# Nanobody variants against TraM

The target is the transcriptional repressor TraM from Brucella intermedia.

Target sequence: MGREDLESLAVDALVEHRKLAAKAEALFGDLPEEQRNGSSPGGPAYLGYVKAMIAMHAQMTALSSLLGVLGYVPAVPEP

Starting nanobody, numbered sequentially along the chain: QVQLQQSGGGLVQAGGSLRLSCAASGRTLYDYSFGWFRQAPGKEREFVGGIDFLGVFTTYADSVRGRFTISRDDAKATVYLQMNSLKPEDTAVYYCATRRNSRSLEDLADADIWGQGTQVTVSS

The two are predicted to dock like this:
């Protein structure tokens, strides 16, 4: 696989990470304070946040490996 | 809005070590790169080093390479600057800065969000 193809995969993965990070951040911000500080975890809103965090971290693992092979963070178009 | 609160710093003898902290306002910053800058009296602010949003890449100014280490703890929304083998030339106000994922860590000079500054003084 050439460098240009690897960079294209990395750019796509970076765009996806941006979306997943934004979603996790928004869901965290919508939690009641007792759930944000961890004193009362659980319920549908908390579970939704946890699912978003799992998705984001799975993507981050793949992205970290991809960027490690590429050797730099490529430019990503601003939305 | 993200705010950065810096801590650490102070007076240390040459050859000593300090660790600076830069904590965001309780949010996880998984899409943000971080940088450290410093400004000595009568000089322009200079880039010290940076760490990308995943923590895969770090960059350091030549004057600090091998002595300073940047790390991040995203669960605590905190970035650290470990300063070892300090020299009187390292005396400055140190600033952390962050921006949403950028092309280059040196471009953090255009960052949207800056910490308040922390004085580091290294005596001979």

All structures and binding outcomes here are computed predictions rather than measurements.

## 1. What does D52H do to the starting design?

Each variant is built on the template, the best design so far, and compared with it. The first swaps the binder's D52, a CDR2 residue that just grazes the target's V73, for histidine.

Predicted affinity is lower, so the starting design stays as the template. The model cannot place this variant on the target with confidence. The larger ring or the lost negative charge may be responsible, but such a light contact explains little.

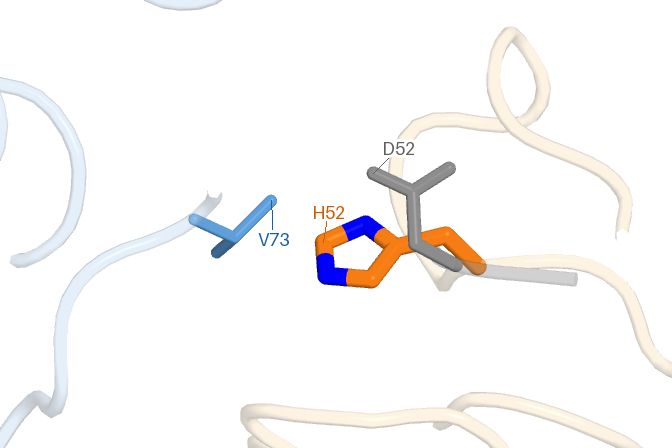
D52H beside the target's V73, with the old side chain in gray, the new one in orange and target residues in blue. These views use one predicted model apiece and draw its polar contacts as dashes; the discussion ignores those that don't recur across predictions.

## 2. How does leucine compare with phenylalanine at position 53?

F53L changes a CDR2 residue whose ring rests against the target's L14, H17 and L63.

The variant comes out ahead in the prediction and becomes the template. L53 keeps only the contact with L14, while the binder's D52 now packs against the target's V73. A smaller side chain that is still hydrophobic may let the loop settle more comfortably, even though it touches less itself.

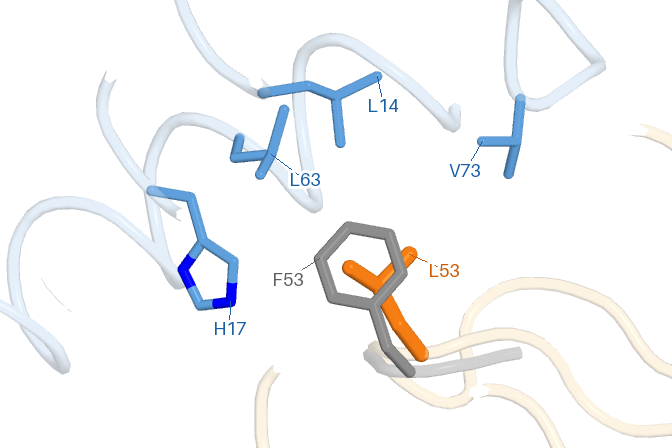
F53L with the target's L14, H17, L63 and V73.

## 3. What happens with R27K, V56T, F57M and N101Q?

In CDR2, the binder's V56 lies against the target's S64, and its F57 covers the target's L67, G71, Y72 and V73. R27 in CDR1 has no stable contact in this template, and N101 in CDR3 only brushes the target's R18 and E78.

Predicted affinity is far lower, and the swaps are dropped. No reliable binding pose emerges. Losing the broad aromatic surface of F57 is a plausible cause, though the four swaps cannot be separated.

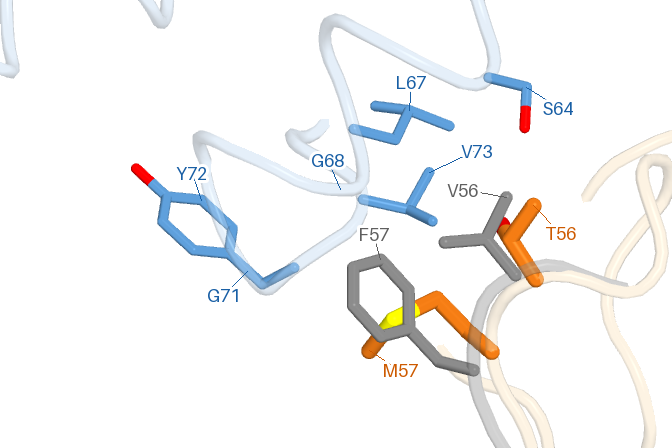
F57M and V56T with the target's S64, L67, G68, G71, Y72 and V73.

## 4. How do Y30R, D31I and N101T fare together?

The binder's Y30, in CDR1, makes a backbone hydrogen bond with the target's H17 and nestles against the target's M53, M56, H57 and M60. D31 lightly touches the target's H17 and R18, and N101 does the same with R18 and E78.

This variant is far inferior by the score, and the template stands. Its placement on the target is uncertain. It adds a positive charge and removes a negative one near the target's R18, which could be unfavorable, but no single swap can be blamed.

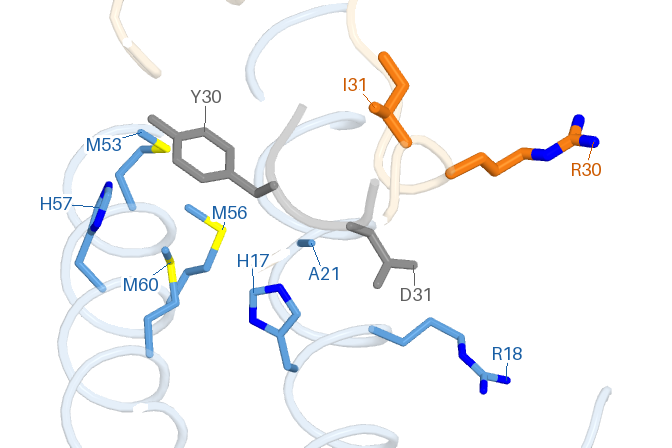
Y30R and D31I, laid onto the template's pose, with the target's H17, R18, A21, M53, M56, H57 and M60.

## 5. What follows from T28E, Y30W, D52E and R103I?

The binder's T28, in CDR1, grazes the target's E25. Y30 sits at the target's H17 and its methionine-rich patch, D52 leans on the target's V73, and R103 in CDR3 has no steady partner.

The combination falls far behind in the prediction and is set aside. The model finds no convincing pose. E28 could repel the target's E25, and W30 or E52 could crowd their surroundings, but these possibilities are not tested separately.

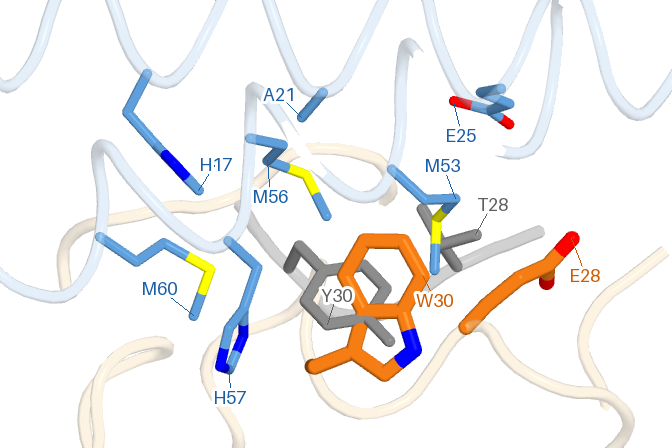
Y30W and T28E with the target's H17, A21, E25, M53, M56, H57 and M60.

## 6. What does T28S do alone?

This swap removes a methyl group from the binder's T28, which is in marginal contact with the target's E25.

Predicted affinity is about the same, so the template keeps its threonine. S28 touches E25 just as lightly, suggesting that the methyl group contributes little here.

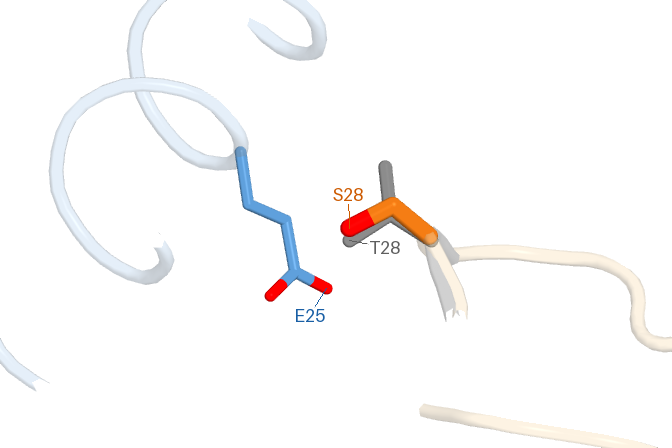
T28S beside the target's E25.

## 7. What if T28S comes with L29I, D31T and N101E?

None of these binder residues is firmly engaged. T28 skims the target's E25, L29 has no stable contact, D31 brushes the target's H17 and R18, and N101 brushes R18 and E78.

The variant is superior by the score, and all four swaps enter the template. E101 packs against the target's R18 and forms a salt bridge with it, while S28 gains a backbone hydrogen bond with E25. T31 lightly touches H17, R18 and A21, and I29 still has no steady partner.

Pairing a glutamate with the positive R18 is an appealing explanation, especially as T28S alone makes no real difference. The gain nevertheless belongs to the group.

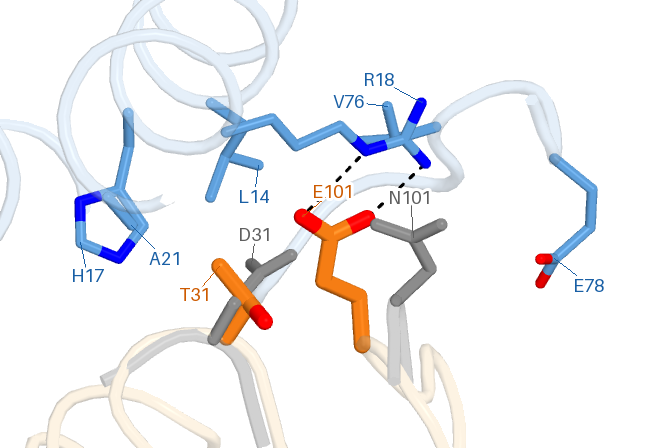
N101E and D31T with the target's L14, H17, R18, A21, V76 and E78.

## 8. What is the effect of L54T, F57V, R100W and R103Y?

In CDR2, the binder's L54 rests on the target's M60 and L63, and F57 spans the target's L67, G71, Y72 and V73. In CDR3, R100 sits near the like-charged R18 of the target, and R103 now lies against the target's P74 and A75.

Predicted affinity is much lower, and none of the swaps is kept. T54 shifts to the target's L63, S64 and L67, V57 retains only G71 and Y72, and W100 finds no lasting contact. Y103 hydrogen-bonds to R18 and packs against R18 and V76, and the binder's S104 reaches V73. However, the E101 salt bridge and the S28 hydrogen bond both disappear.

The new contacts probably cannot make up for those losses and the smaller hydrophobic surface of CDR2.

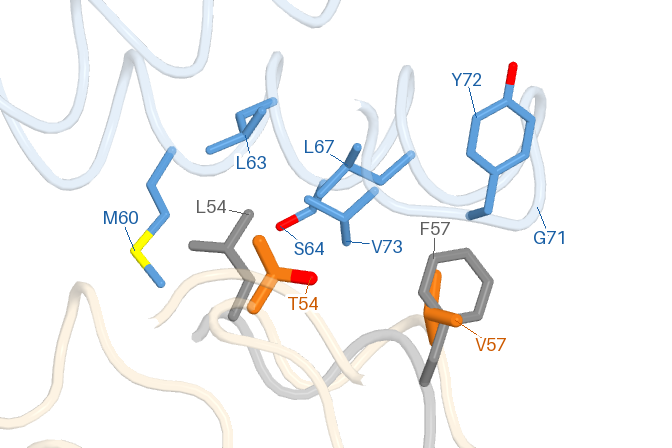
F57V and L54T with the target's M60, L63, S64, L67, G71, Y72 and V73.

## 9. How does serine behave at position 30?

Y30S removes the ring that the binder lays against the target's M53, M56, H57 and M60, next to the backbone hydrogen bond with H17.

The variant comes out behind in the prediction, so Y30 stays. S30 preserves the bond with H17 but packs only against M60. The binder's L54 picks up the target's S64, while S28 loses its bond with E25. Serine is probably too short to cover the methionine patch.

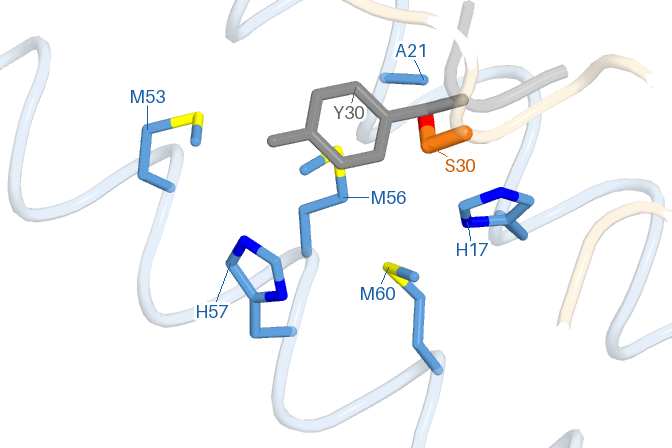
Y30S with the target's H17, A21, M53, M56, H57 and M60.

## 10. What does Y30R do by itself?

Here a long, charged side chain replaces the binder's tyrosine at the target's H17, M53, M56, H57 and M60.

The two designs are about level by the score, and the template is unchanged. R30 keeps the backbone bond with H17 and packs against M56. The binder's S28 and T31 gain packing against the target's E25 and R18, respectively, although R27 loses a salt bridge that it makes with E25 in the template.

Those gains may offset the lost ring contacts. The result also suggests that Y30R alone does not account for variant 4, though that was built on an earlier template.

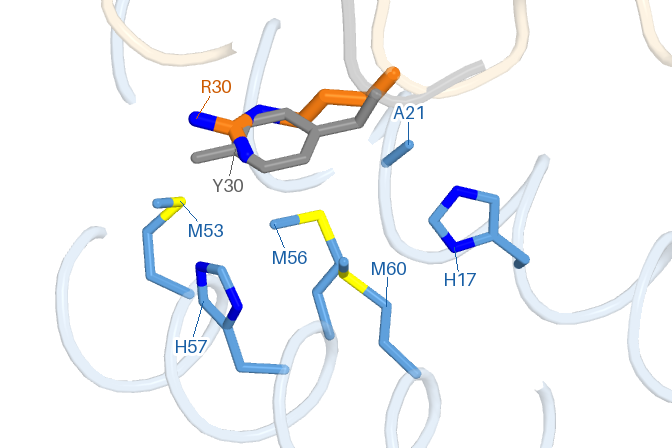
Y30R with the target's H17, A21, M53, M56, H57 and M60.

## 11. What comes of S28G, Y30A and L54I?

The binder's S28 has a backbone hydrogen bond with the target's E25. Y30 engages the target's H17 and the methionine patch, and L54 contacts the target's M60 and L63.

By the score this variant is inferior, and it is not carried forward. G28 only grazes E25, and A30 keeps the H17 bond but packs against M56 alone. I54 touches H17, L63, S64 and L67, leaving M60. Reduced coverage at position 30 would fit the serine result, but the other two swaps may also contribute.

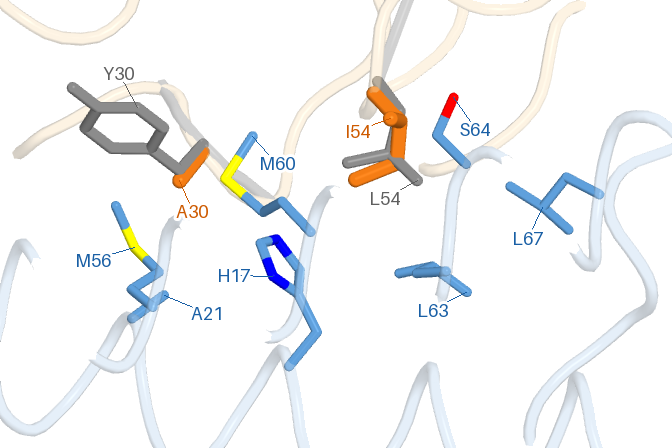
L54I and Y30A with the target's H17, A21, M56, M60, L63, S64 and L67.

## 12. How does histidine compare with tyrosine at position 30?

Y30H puts a smaller, more polar ring where the binder meets the target's H17, M53, M56, H57 and M60.

Predicted affinity is lower, and tyrosine is retained. H30 holds the backbone bond with H17 but packs only against M56. These are the same partners that R30 has, so they do not explain why the two differ. The extra contacts made by neighboring residues in the arginine variant may matter.

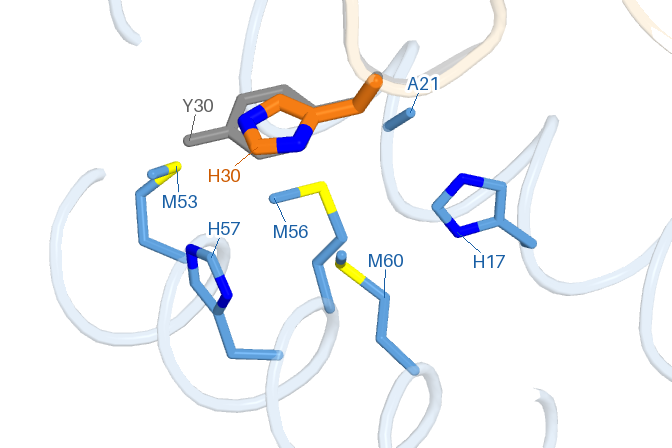
Y30H with the target's H17, A21, M53, M56, H57 and M60.

## 13. What does reversing the charge at position 103 do?

R103D alters the CDR3 residue that lies against the target's P74 and A75.

The prediction puts this variant ahead, making it the new template. D103 packs against the target's V73 instead. The shorter side chain may fit this loop better, or less positive charge on CDR3 may suit a surface bearing R18. The contacts alone do not settle the reason.

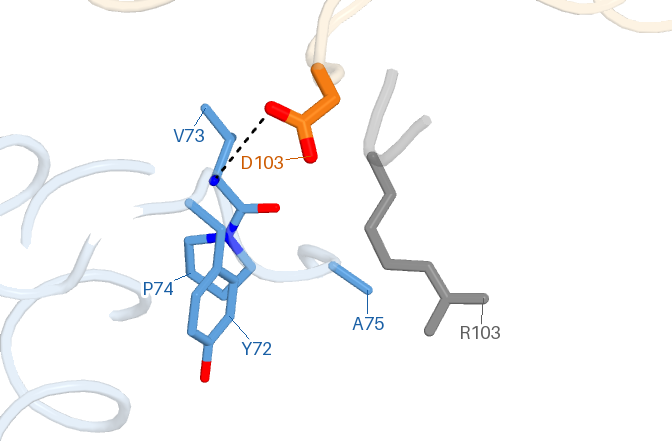
R103D with the target's Y72, V73, P74 and A75.

## 14. Does T58I make a difference?

The binder's T58 follows F57 in CDR2 and has no stable contact with the target.

Predicted affinity is essentially unchanged, and T58 remains. I58 makes no steady contact either, so its extra hydrophobic surface probably has nothing to pack against.

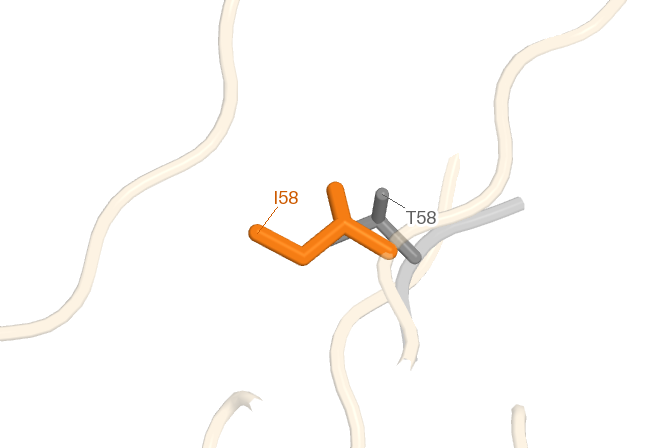
T58I, with no target residue close enough to be drawn.

## 15. How does isoleucine fare at position 52?

D52I gives the binder a hydrophobic side chain where aspartate packs against the target's V73.

The variant lands far behind in the prediction and is discarded. The model can no longer settle on a trustworthy pose. Although a neighboring valine might seem to invite isoleucine, this result and D52H suggest a need for the small, acidic aspartate, perhaps to hold CDR2 in shape.

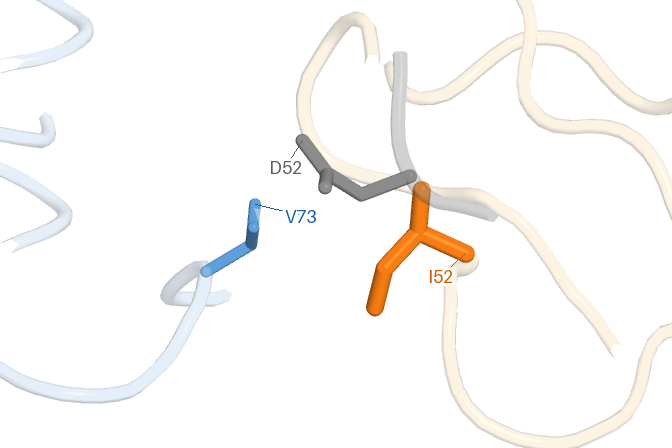
D52I, laid onto the template's pose, beside the target's V73.

## 16. What happens with G26L, L54N and E101K?

The binder's G26, in CDR1, is in faint contact with the target's E25. L54 rests on the target's M60 and L63, and E101 forms the salt bridge with the target's R18.

Predicted affinity is far lower, so the template holds. No dependable pose is found. K101 would face R18 with a like charge, N54 would bring a polar group to a hydrophobic patch, and L26 could restrict the loop. Any or all of these may contribute.

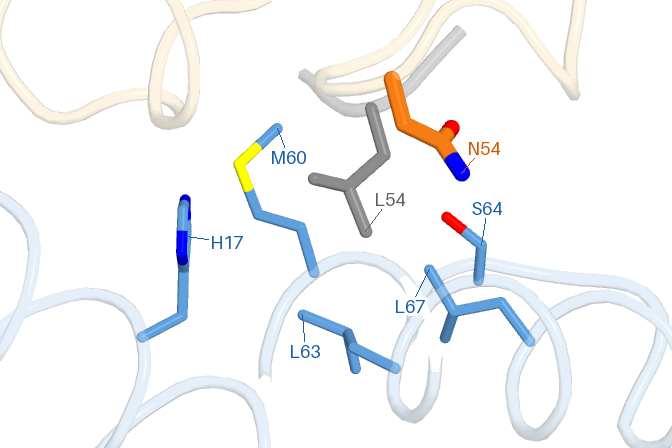
L54N, laid onto the template's pose, with the target's H17, M60, L63, S64 and L67.

## 17. What do S104R, D107A and L108F do together?

All three binder residues lie in CDR3, and none is in steady contact with the target.

This variant is superior by the score, and its three swaps are kept. R104 just brushes the target's G71 and Y72, while A107 and F108 have no stable partners. The contacts do not explain the gain, which might instead come from a change in the shape of CDR3.

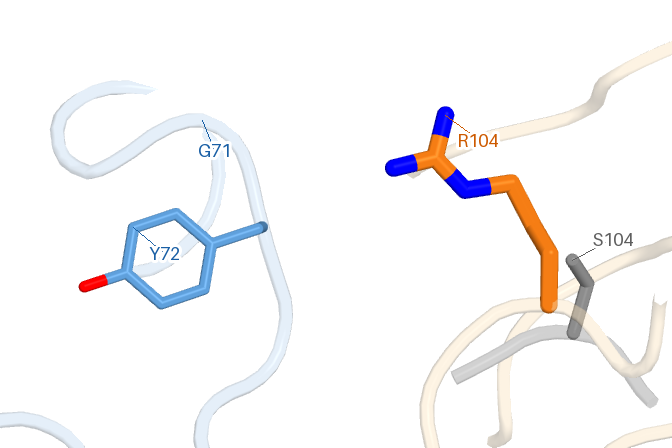
S104R with the target's G71 and Y72.

## The resulting design

Variant 17 is the best design overall, with a confidently modelled interface and a predicted affinity far higher than at the start. It carries T28S, L29I, D31T, F53L, N101E, R103D, S104R, D107A and L108F.

Final sequence: QVQLQQSGGGLVQAGGSLRLSCAASGRSIYTYSFGWFRQAPGKEREFVGGIDLLGVFTTYADSVRGRFTISRDDAKATVYLQMNSLKPEDTAVYYCATRRESDRLEAFADADIWGQGTQVTVSS

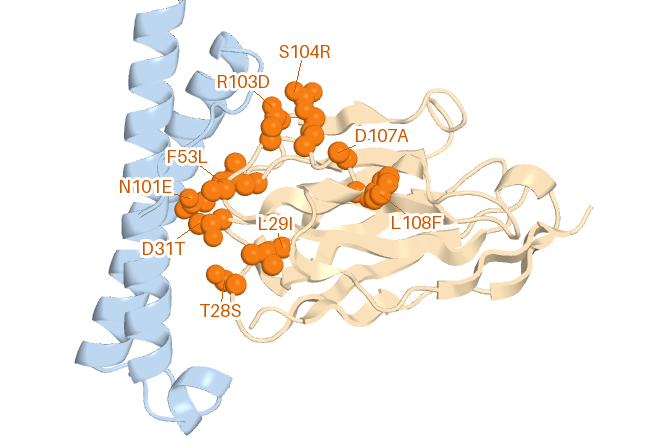
The whole final complex, with the target in pale blue, the binder in pale orange and the side chains that differ from the start as orange spheres.

## What TraM wants from a binder

In CDR1, the predictions favor tyrosine at binder position 30, covering the target's M53, M56, H57 and M60 while its backbone bonds with H17. Arginine scores about as well, but serine and histidine do not. The binder's R27 and S28 meet the target's E25 through a salt bridge and a backbone hydrogen bond.

In CDR2, they favor aspartate at 52, against the target's V73, followed by hydrophobic side chains. Leucine is preferred to phenylalanine at 53, where it reaches the target's L14 and V73. The binder's L54 covers the target's M60, L63 and S64, its V56 meets S64, and its F57 spans L67, G71, Y72 and V73. These last three positions change only in combined swaps, so their individual needs are less certain.

In CDR3, the favored design has two acidic residues at the interface. E101 pairs with the target's R18, and D103 packs against V73 and, in the final model, hydrogen-bonds to its backbone. The binder's R100 remains near the like-charged R18, and its removal is never tested alone.

The predictions argue against histidine or isoleucine at 52 and serine or histidine at 30. More tentatively, they discourage a polar side chain at 54, loss of the ring at 57 and a positive charge at 101.